# Side-chain changes in a minibinder against a bacterial monooxygenase family protein

The target was a bacterial protein of the antibiotic biosynthesis monooxygenase family, or possibly one domain of it.

Target sequence: MIRIAYKWKVQKSNQEKFKTAWAKATSKIRASKNGARGSVLLHSHQDSTEFLTIARWDTIESWQQFWKSPLKKEMQPMHDIAERLSVDVFEEIEDFTI

Its site comprised a strand from Glu83 to Val87, neighboring helical residues including Asn14, Trp67, Lys72, Gln76, Asp80 and Ile81, and the loop residues Gln11 and Ala82.

Starting binder sequence: MALSEAELREYVEAFKEEDSRFLKGNKLTVESLRRSMTREELSAFYSRKARLFIRDEGLGEEAAASVYRALVRYAEREVRR

A model of the two together, with the target as the first chain:
Amino acid sequence: MIRIAYKWKVQKSNQEKFKTAWAKATSKIRASKNGARGSVLLHSHQDSTEFLTIARWDTIESWQQFWKSPLKKEMQPMHDIAERLSVDVFEEIEDFTI
Amino acid sequence: MALSEAELREYVEAFKEEDSRFLKGNKLTVESLRRSMTREELSAFYSRKARLFIRDEGLGEEAAASVYRALVRYAEREVRR
């Protein structure tokens, strides 16, 4: 199980659109049965224009196949209004959250 | 595998389209960015976009280097205007 951390820069006027676009994209991608396990959307307390999305995927291969597939277009509305600043890939070791 | 000239042009056109959509979605133009950024800031902005664009494509190392050079060349022309 992996986590993909995307950092985003989003102008204040587009932040509600960004949240809506993220929710729609996440819902469609998760429903595709391609190894996607959903996403968490976080808003920075240090920089109000910065967001972090953390996606959960079954494997790195399933995530790589997503970007080679037509389904990647579901993220286009986010890219239309937000700059993606970084992509970091992590192996999930343990989760003690409630 | 090495990319053909036509394949490289397709990647450059896809990057231009993504940039155009981003600028429109933020009510920006390249000209407005030049007014609000130094040349160095604007160059770094487009270099970052190019690197992330290539990462999404999942290209092999040689192909990625070729595409990156083409995208940076395109971006440098935009920065200089």
């Amino acid at each position: 199980m992996i986590r993909i951390a995307y950092k985003w820069k989003v102008q204040k006027s587009n932040q509600e659109k960004f949240k809506t676009a993220w929710a729609k994209a996440t819902s469609k991608i998760r429903a595709s049965k391609n190894g996607a396990r959903g996403s968490v959307l976080l808003h920075s307390h240090q920089d109000s224009t910065e967001f972090l999305t953390i996606a959960r995927w079954d494997t790195i291969e399933s995530w790589q196949q997503f970007w080679k597939s037509p389904l990647k277009k579901e993220m286009q509305p986010m890219h239309d209004i937000a700059e993606r600043l970084s992509v970091d890939v992590f192996e999930e070791i343990e989760d003690f959250t409630i | 595998m090495a990319l053909s000239e036509a394949e490289l042009r397709e990647y450059v056109e896809a990057f231009k389209e993504e940039d155009s959509r981003f600028l429109k979605g933020n009510k920006l133009t390249v000209e407005s960015l030049r007014r609000s950024m130094t040349r160095e800031e604007l160059s770094a902005f487009y270099s970052r976009k190019a690197r992330l664009f290539i990462r999404d494509e999942g290209l092999g190392e040689e192909a990625a280097a070729s595409v990156y050079r083409a995208l940076v060349r395109y971006a440098e022309r935009e920065v200089r205007r």

This 81-residue minibinder met the site with its first and third helices. Each mutant was made from, and compared with, the best design up to that point, called the parent. All structures and outcomes were computational predictions, and none was tested experimentally.

## Phe45Met + Leu52Phe

Phe45Met + Leu52Phe was favored by the calculation and became the parent. In the binder's third helix, Met45 lay against target Glu83, as phenylalanine had. Leu52 had touched target Arg84 and Leu85, whereas Phe52 also reached Ser86 and Val87. Broader coverage of the strand may explain the gain, although the changes were not separated.

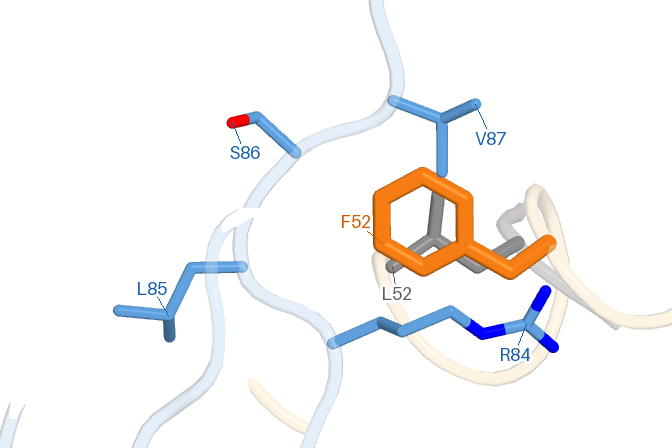
Leu52Phe is shown with the old side chain in gray, the new one in orange and target Arg84 to Val87 in blue. The close-ups each come from a single predicted structure, whose polar contacts are dashed; the text goes by what most predictions agree on, which may be fewer bonds.

## Glu18Gln + Phe52Tyr

With Glu18Gln + Phe52Tyr, the modelled interface deteriorated. Glu18, in the binder's first helix, had grazed target Gln76 and His79, while glutamine grazed only Gln76. Tyr52 stayed on the target strand but lost Arg84. Either the added hydroxyl or the removed charge could have been responsible.

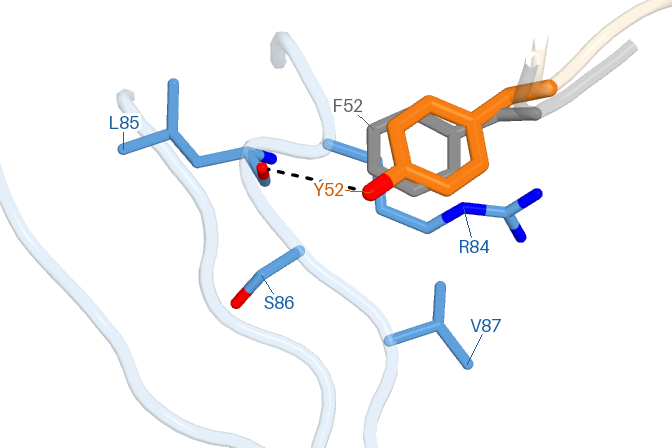
Phe52Tyr is shown beside target Arg84 to Val87.

## Phe22Gln + Phe52Leu

Phe22Gln + Phe52Leu produced a large predicted loss. Binder Phe22 had rested on target Ala82 and Glu83, and Phe52 farther along the strand; without these rings, the binder could not be placed reliably. Since the starting design tolerated Leu52, the polar replacement of Phe22 is suspect, though it was never tested alone.

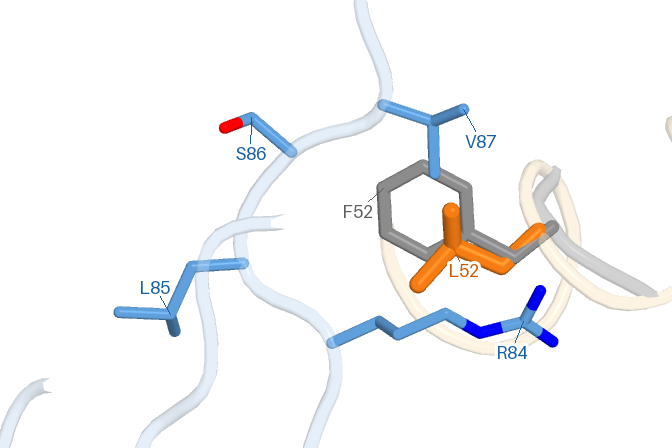
Phe52Leu is overlaid on the parent's pose beside target Arg84 to Val87.

## Arg21Val + Asn26Gln

The calculation strongly disfavored Arg21Val + Asn26Gln. From the binder's first helix, Arg21 had formed a salt bridge with target Asp80, while Asn26 had hydrogen-bonded to target Asn14 and touched Gln11 and Ile81. The mutant had no dependable binding mode. Valine removes the charge and glutamine moves the amide outward, and either could have contributed.

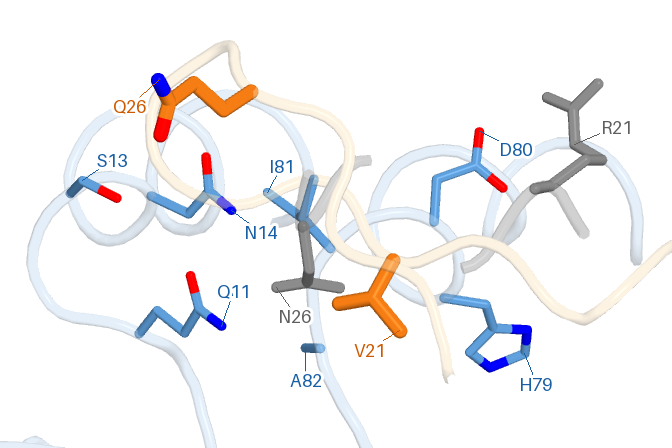
Arg21Val + Asn26Gln is overlaid on the parent's pose near target Gln11, Asn14, Asp80 and Ile81.

## Glu18Arg + Arg21Gln

By the model, Glu18Arg + Arg21Gln was far less likely to bind. Its placement was too uncertain to assign contacts. Glutamine cannot maintain the salt bridge to target Asp80, and an arginine at the peripheral binder position 18 evidently did not compensate.

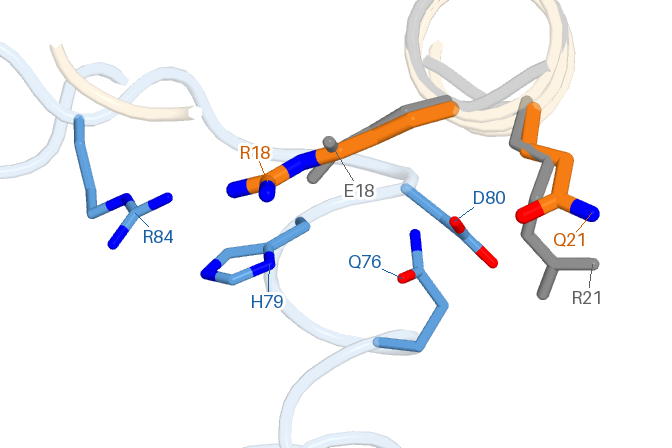
Glu18Arg + Arg21Gln is superimposed on the parent's pose near target Gln76, His79 and Asp80.

## Asp56Leu

Predicted binding was much weaker with Asp56Leu. In the binder's third helix, Asp56 had lain against target Trp67 and formed a salt bridge with Arg84. Leucine is similarly branched but uncharged, and the absence of a reliable complex suggested that the charge pair mattered.

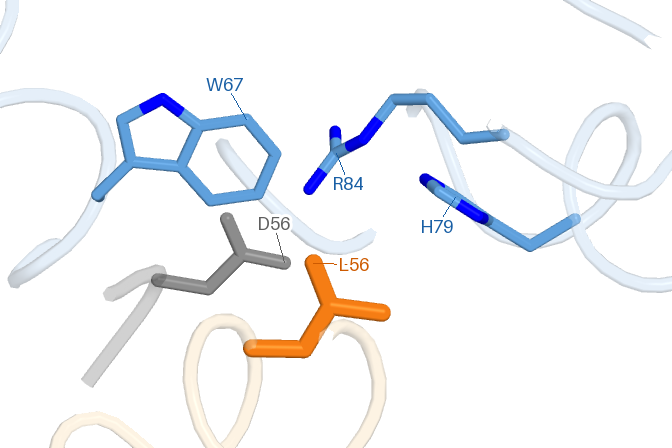
Asp56Leu is shown with target Trp67, His79 and Arg84.

## Asn26Tyr

Asn26Tyr was heavily disfavored by the calculation. No trustworthy docking emerged. The bulky ring probably could neither fit beside target Gln11 and Ile81 nor reproduce the small amide's hydrogen bond to Asn14.

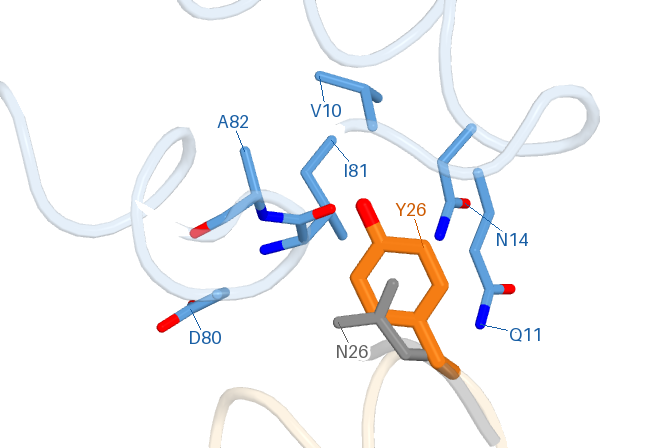
Asn26Tyr is overlaid on the parent's pose near target Gln11, Asn14 and Ile81.

## Arg55Met

The modelled interface improved with Arg55Met, which was carried forward. In the parent's third helix, Arg55 had contacted target Trp63 and Val87, whereas methionine kept only Val87. An uncharged, flexible side chain may suit this hydrophobic patch better, even though it touched less of it.

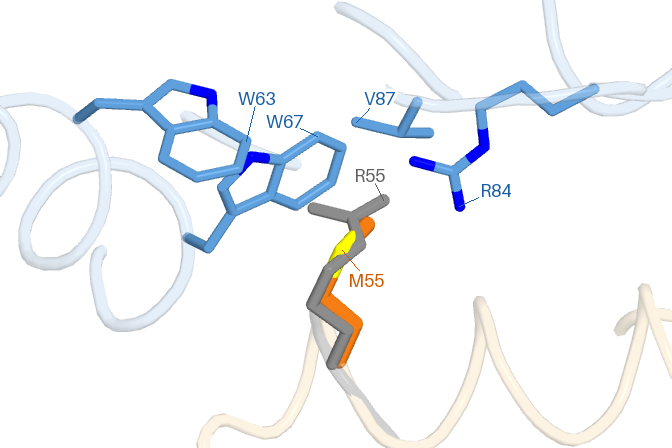
Arg55Met is shown with target Trp63, Trp67, Arg84 and Val87.

## Met45Gln + Asp56Gln

Met45Gln + Asp56Gln brought a large predicted loss. Binder Gln45 still touched target Glu83, and Gln56 still touched target Trp67, but the salt bridge to Arg84 disappeared. Binder Arg48 also lost its packing against target Leu85. This was consistent with a need for negative charge at position 56, without excluding an effect of Met45Gln.

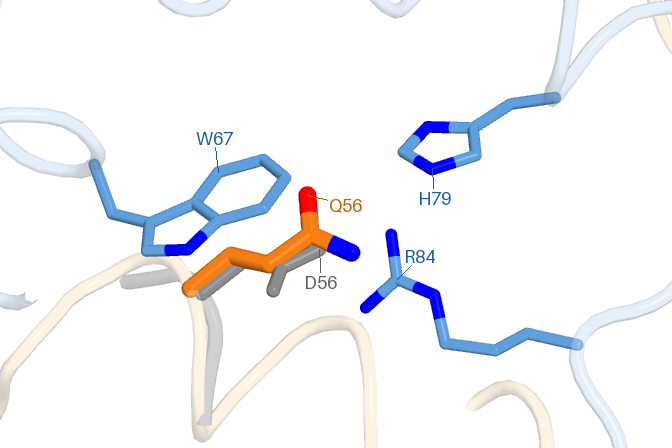
Asp56Gln is shown with target Trp67, His79 and Arg84.

## Arg21Lys + Leu28Gln

Arg21Lys + Leu28Gln made predicted binding much weaker. Although still positive, binder Lys21 only brushed target Asp80 and formed no salt bridge, perhaps because lysine lacks arginine's reach and broad guanidinium group. Binder loop position 28 had marginal contact with target Gln11 before and after, and its share of the loss was unresolved.

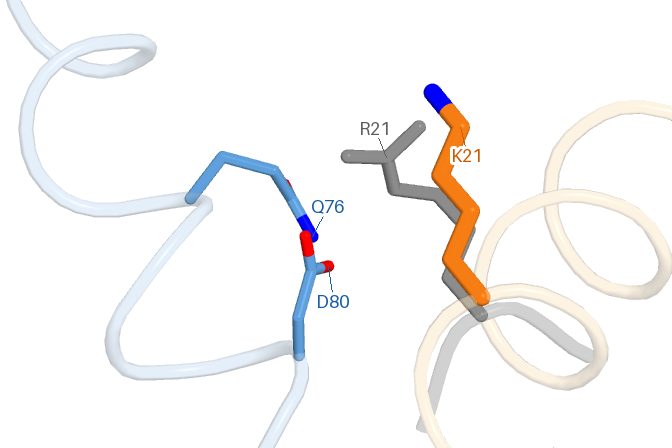
Arg21Lys is shown with target Gln76 and Asp80.

## Phe52Asn

The Phe52Asn mutant was less likely to bind, by the model. Asparagine touched target Arg84 and hydrogen-bonded to its backbone, but gave up Leu85 to Val87. Elsewhere, binder Asp56 gained a backbone hydrogen bond with target Lys72, and binder Met45 lost its packing against target Glu83. The new polar contacts apparently could not replace the ring's coverage.

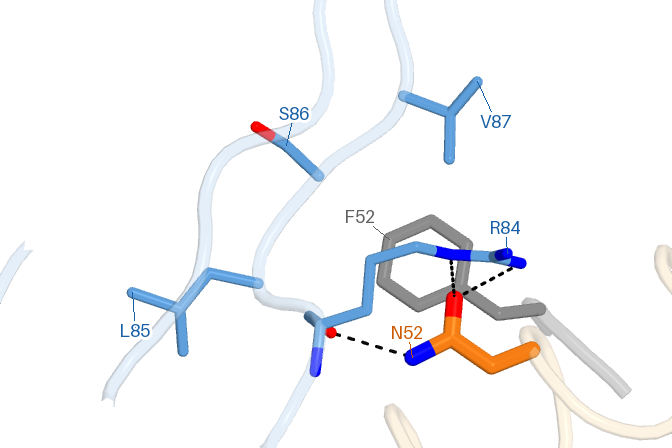
Phe52Asn is shown beside target Arg84 to Val87.

## Asn26Tyr in the Met55 parent

Repeated in the parent carrying Met55, Asn26Tyr gave a large predicted loss. Asparagine had still engaged target Gln11, Asn14 and Ile81, and tyrosine again left the binder's position uncertain.

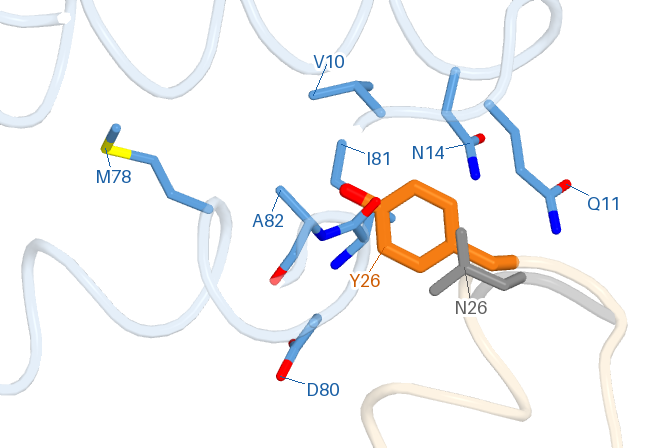
Asn26Tyr is superimposed on the parent's pose near target Gln11, Asn14 and Ile81.

## Arg21Leu

Arg21Leu was disfavored by the calculation. Leucine made only glancing contact with target Asp80, where arginine had packed and paired its charge. This single change supported the inference that the salt bridge was useful.

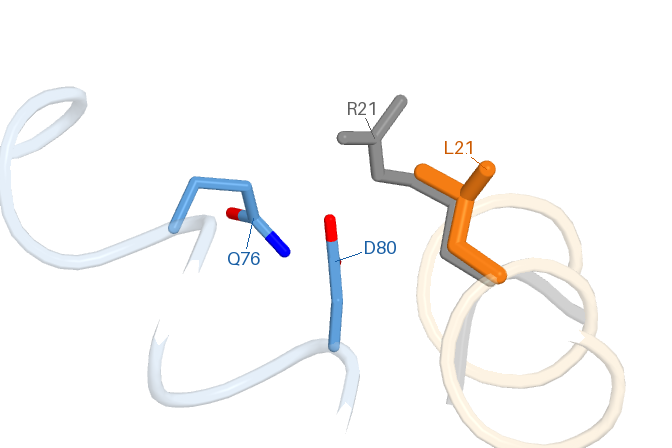
Arg21Leu is shown with target Gln76 and Asp80.

## Tyr68Glu + Glu78Gln

Tyr68Glu + Glu78Gln gave a predicted gain and became the parent. Both positions lay in the binder's fourth helix, and neither contacted the target consistently before or after. Binder Met45 lost its packing against target Glu83. The contacts did not explain the improvement.

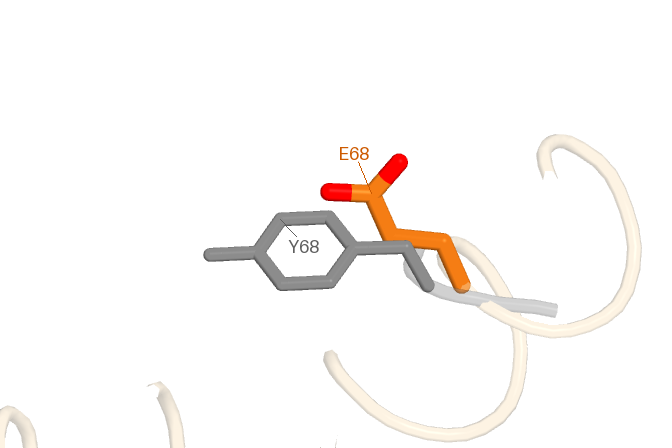
Tyr68Glu is shown, with no target residue near enough to draw.

## Lys27Gly

Lys27Gly left predicted binding essentially unchanged, and the parent was retained. Neither residue at this binder loop position made persistent contact with the target, which may explain the tolerance.

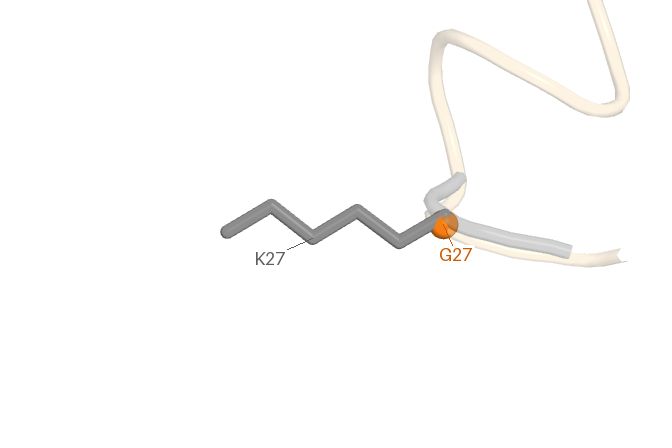
Lys27Gly is shown, with no target residue within drawing range.

## Phe52Asn in the Glu68 + Gln78 parent

When Phe52Asn was made in the newer parent, the modelled interface deteriorated. Asparagine hydrogen-bonded to the backbone of target Arg84 and made further polar contact with that residue, but again lost Leu85 to Val87. Packing along the strand seemed to be worth more than these bonds.

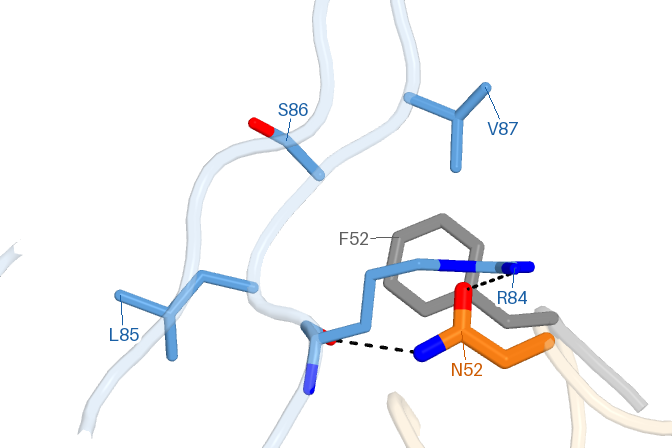
Phe52Asn is shown with target Arg84, Leu85, Ser86 and Val87.

## Asn26Ile

Asn26Ile made the design far less likely to bind, by the model. In this parent, Asn26 had hydrogen-bonded to target Gln11 as well as Asn14, while resting against Ile81. Isoleucine's side chain cannot form such bonds, a plausible reason why no well-defined complex was predicted.

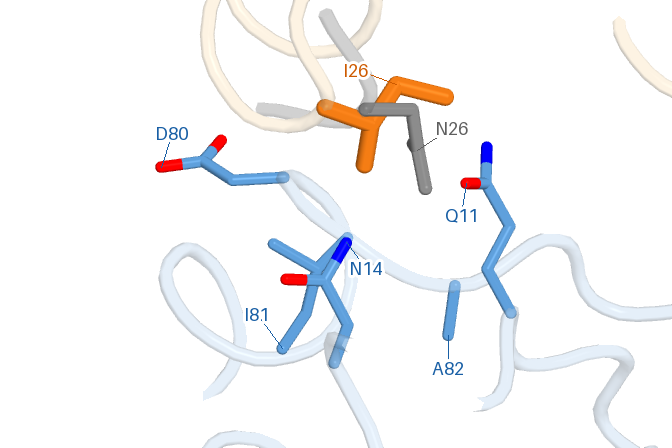
Asn26Ile is overlaid on the parent's pose near target Gln11, Asn14 and Ile81.

## Met45Asn + Asp56Met

The calculation strongly disfavored Met45Asn + Asp56Met. The mutant could not be positioned with confidence. Binder Met45 had only skimmed target Glu83, whereas Asp56 had paired with target Arg84, so removal of the acid was the likelier cause, in keeping with Asp56Leu.

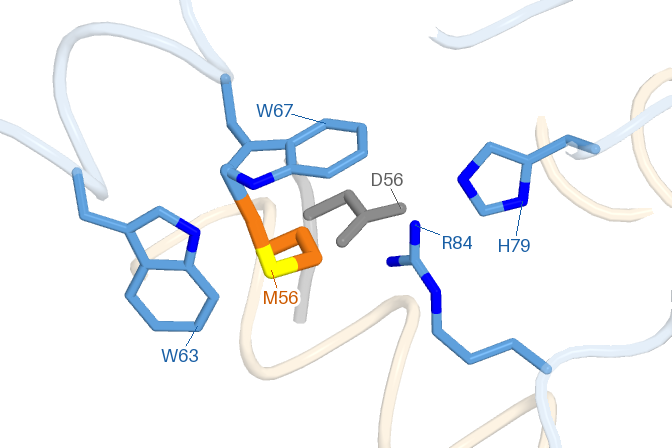
Asp56Met is shown with target Trp63, Trp67, His79 and Arg84.

## Phe45Met + Leu52Phe + Arg55Met + Tyr68Glu + Glu78Gln

The best design combined these five changes. The calculation strongly favored it over the starting binder, and its interface was predicted with confidence.

Final binder sequence: MALSEAELREYVEAFKEEDSRFLKGNKLTVESLRRSMTREELSAMYSRKARFFIMDEGLGEEAAASVERALVRYAERQVRR

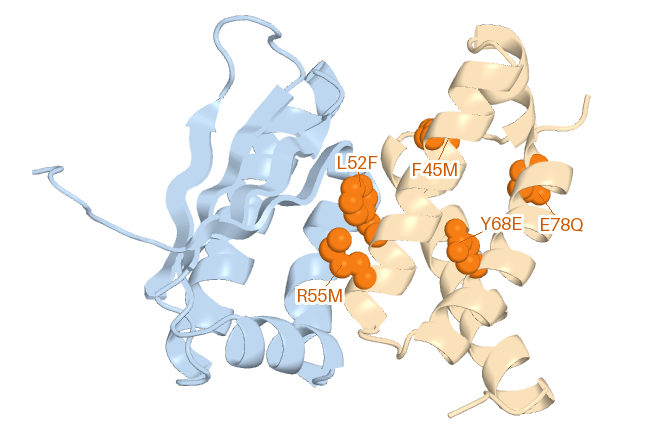
The final complex is shown with the target in pale blue, the binder in pale orange and side chains differing from the start as orange spheres.

## What the predictions favor against this target

In the binder's first helix, the predictions favored arginine at 21 to pair with target Asp80, and asparagine at 26 to hydrogen-bond with target Gln11 and Asn14. Phenylalanine at 22, over target Ala82 and Glu83, probably mattered too. In the third helix, they favored phenylalanine at 52 along the target strand, methionine over arginine at 55 against target Val87, and aspartate at 56 opposite target Arg84. Binder Arg48 and Glu57 formed salt bridges with target Glu83 and Lys72, respectively, but were never varied.

The changes to avoid, by the model, were removing the charge at 56, placing bulky or hydrophobic residues at 26, and trading the ring at 52 for a small polar group. Every mutant that replaced binder Arg21 was also disfavored, including the double mutant that kept its charge with lysine.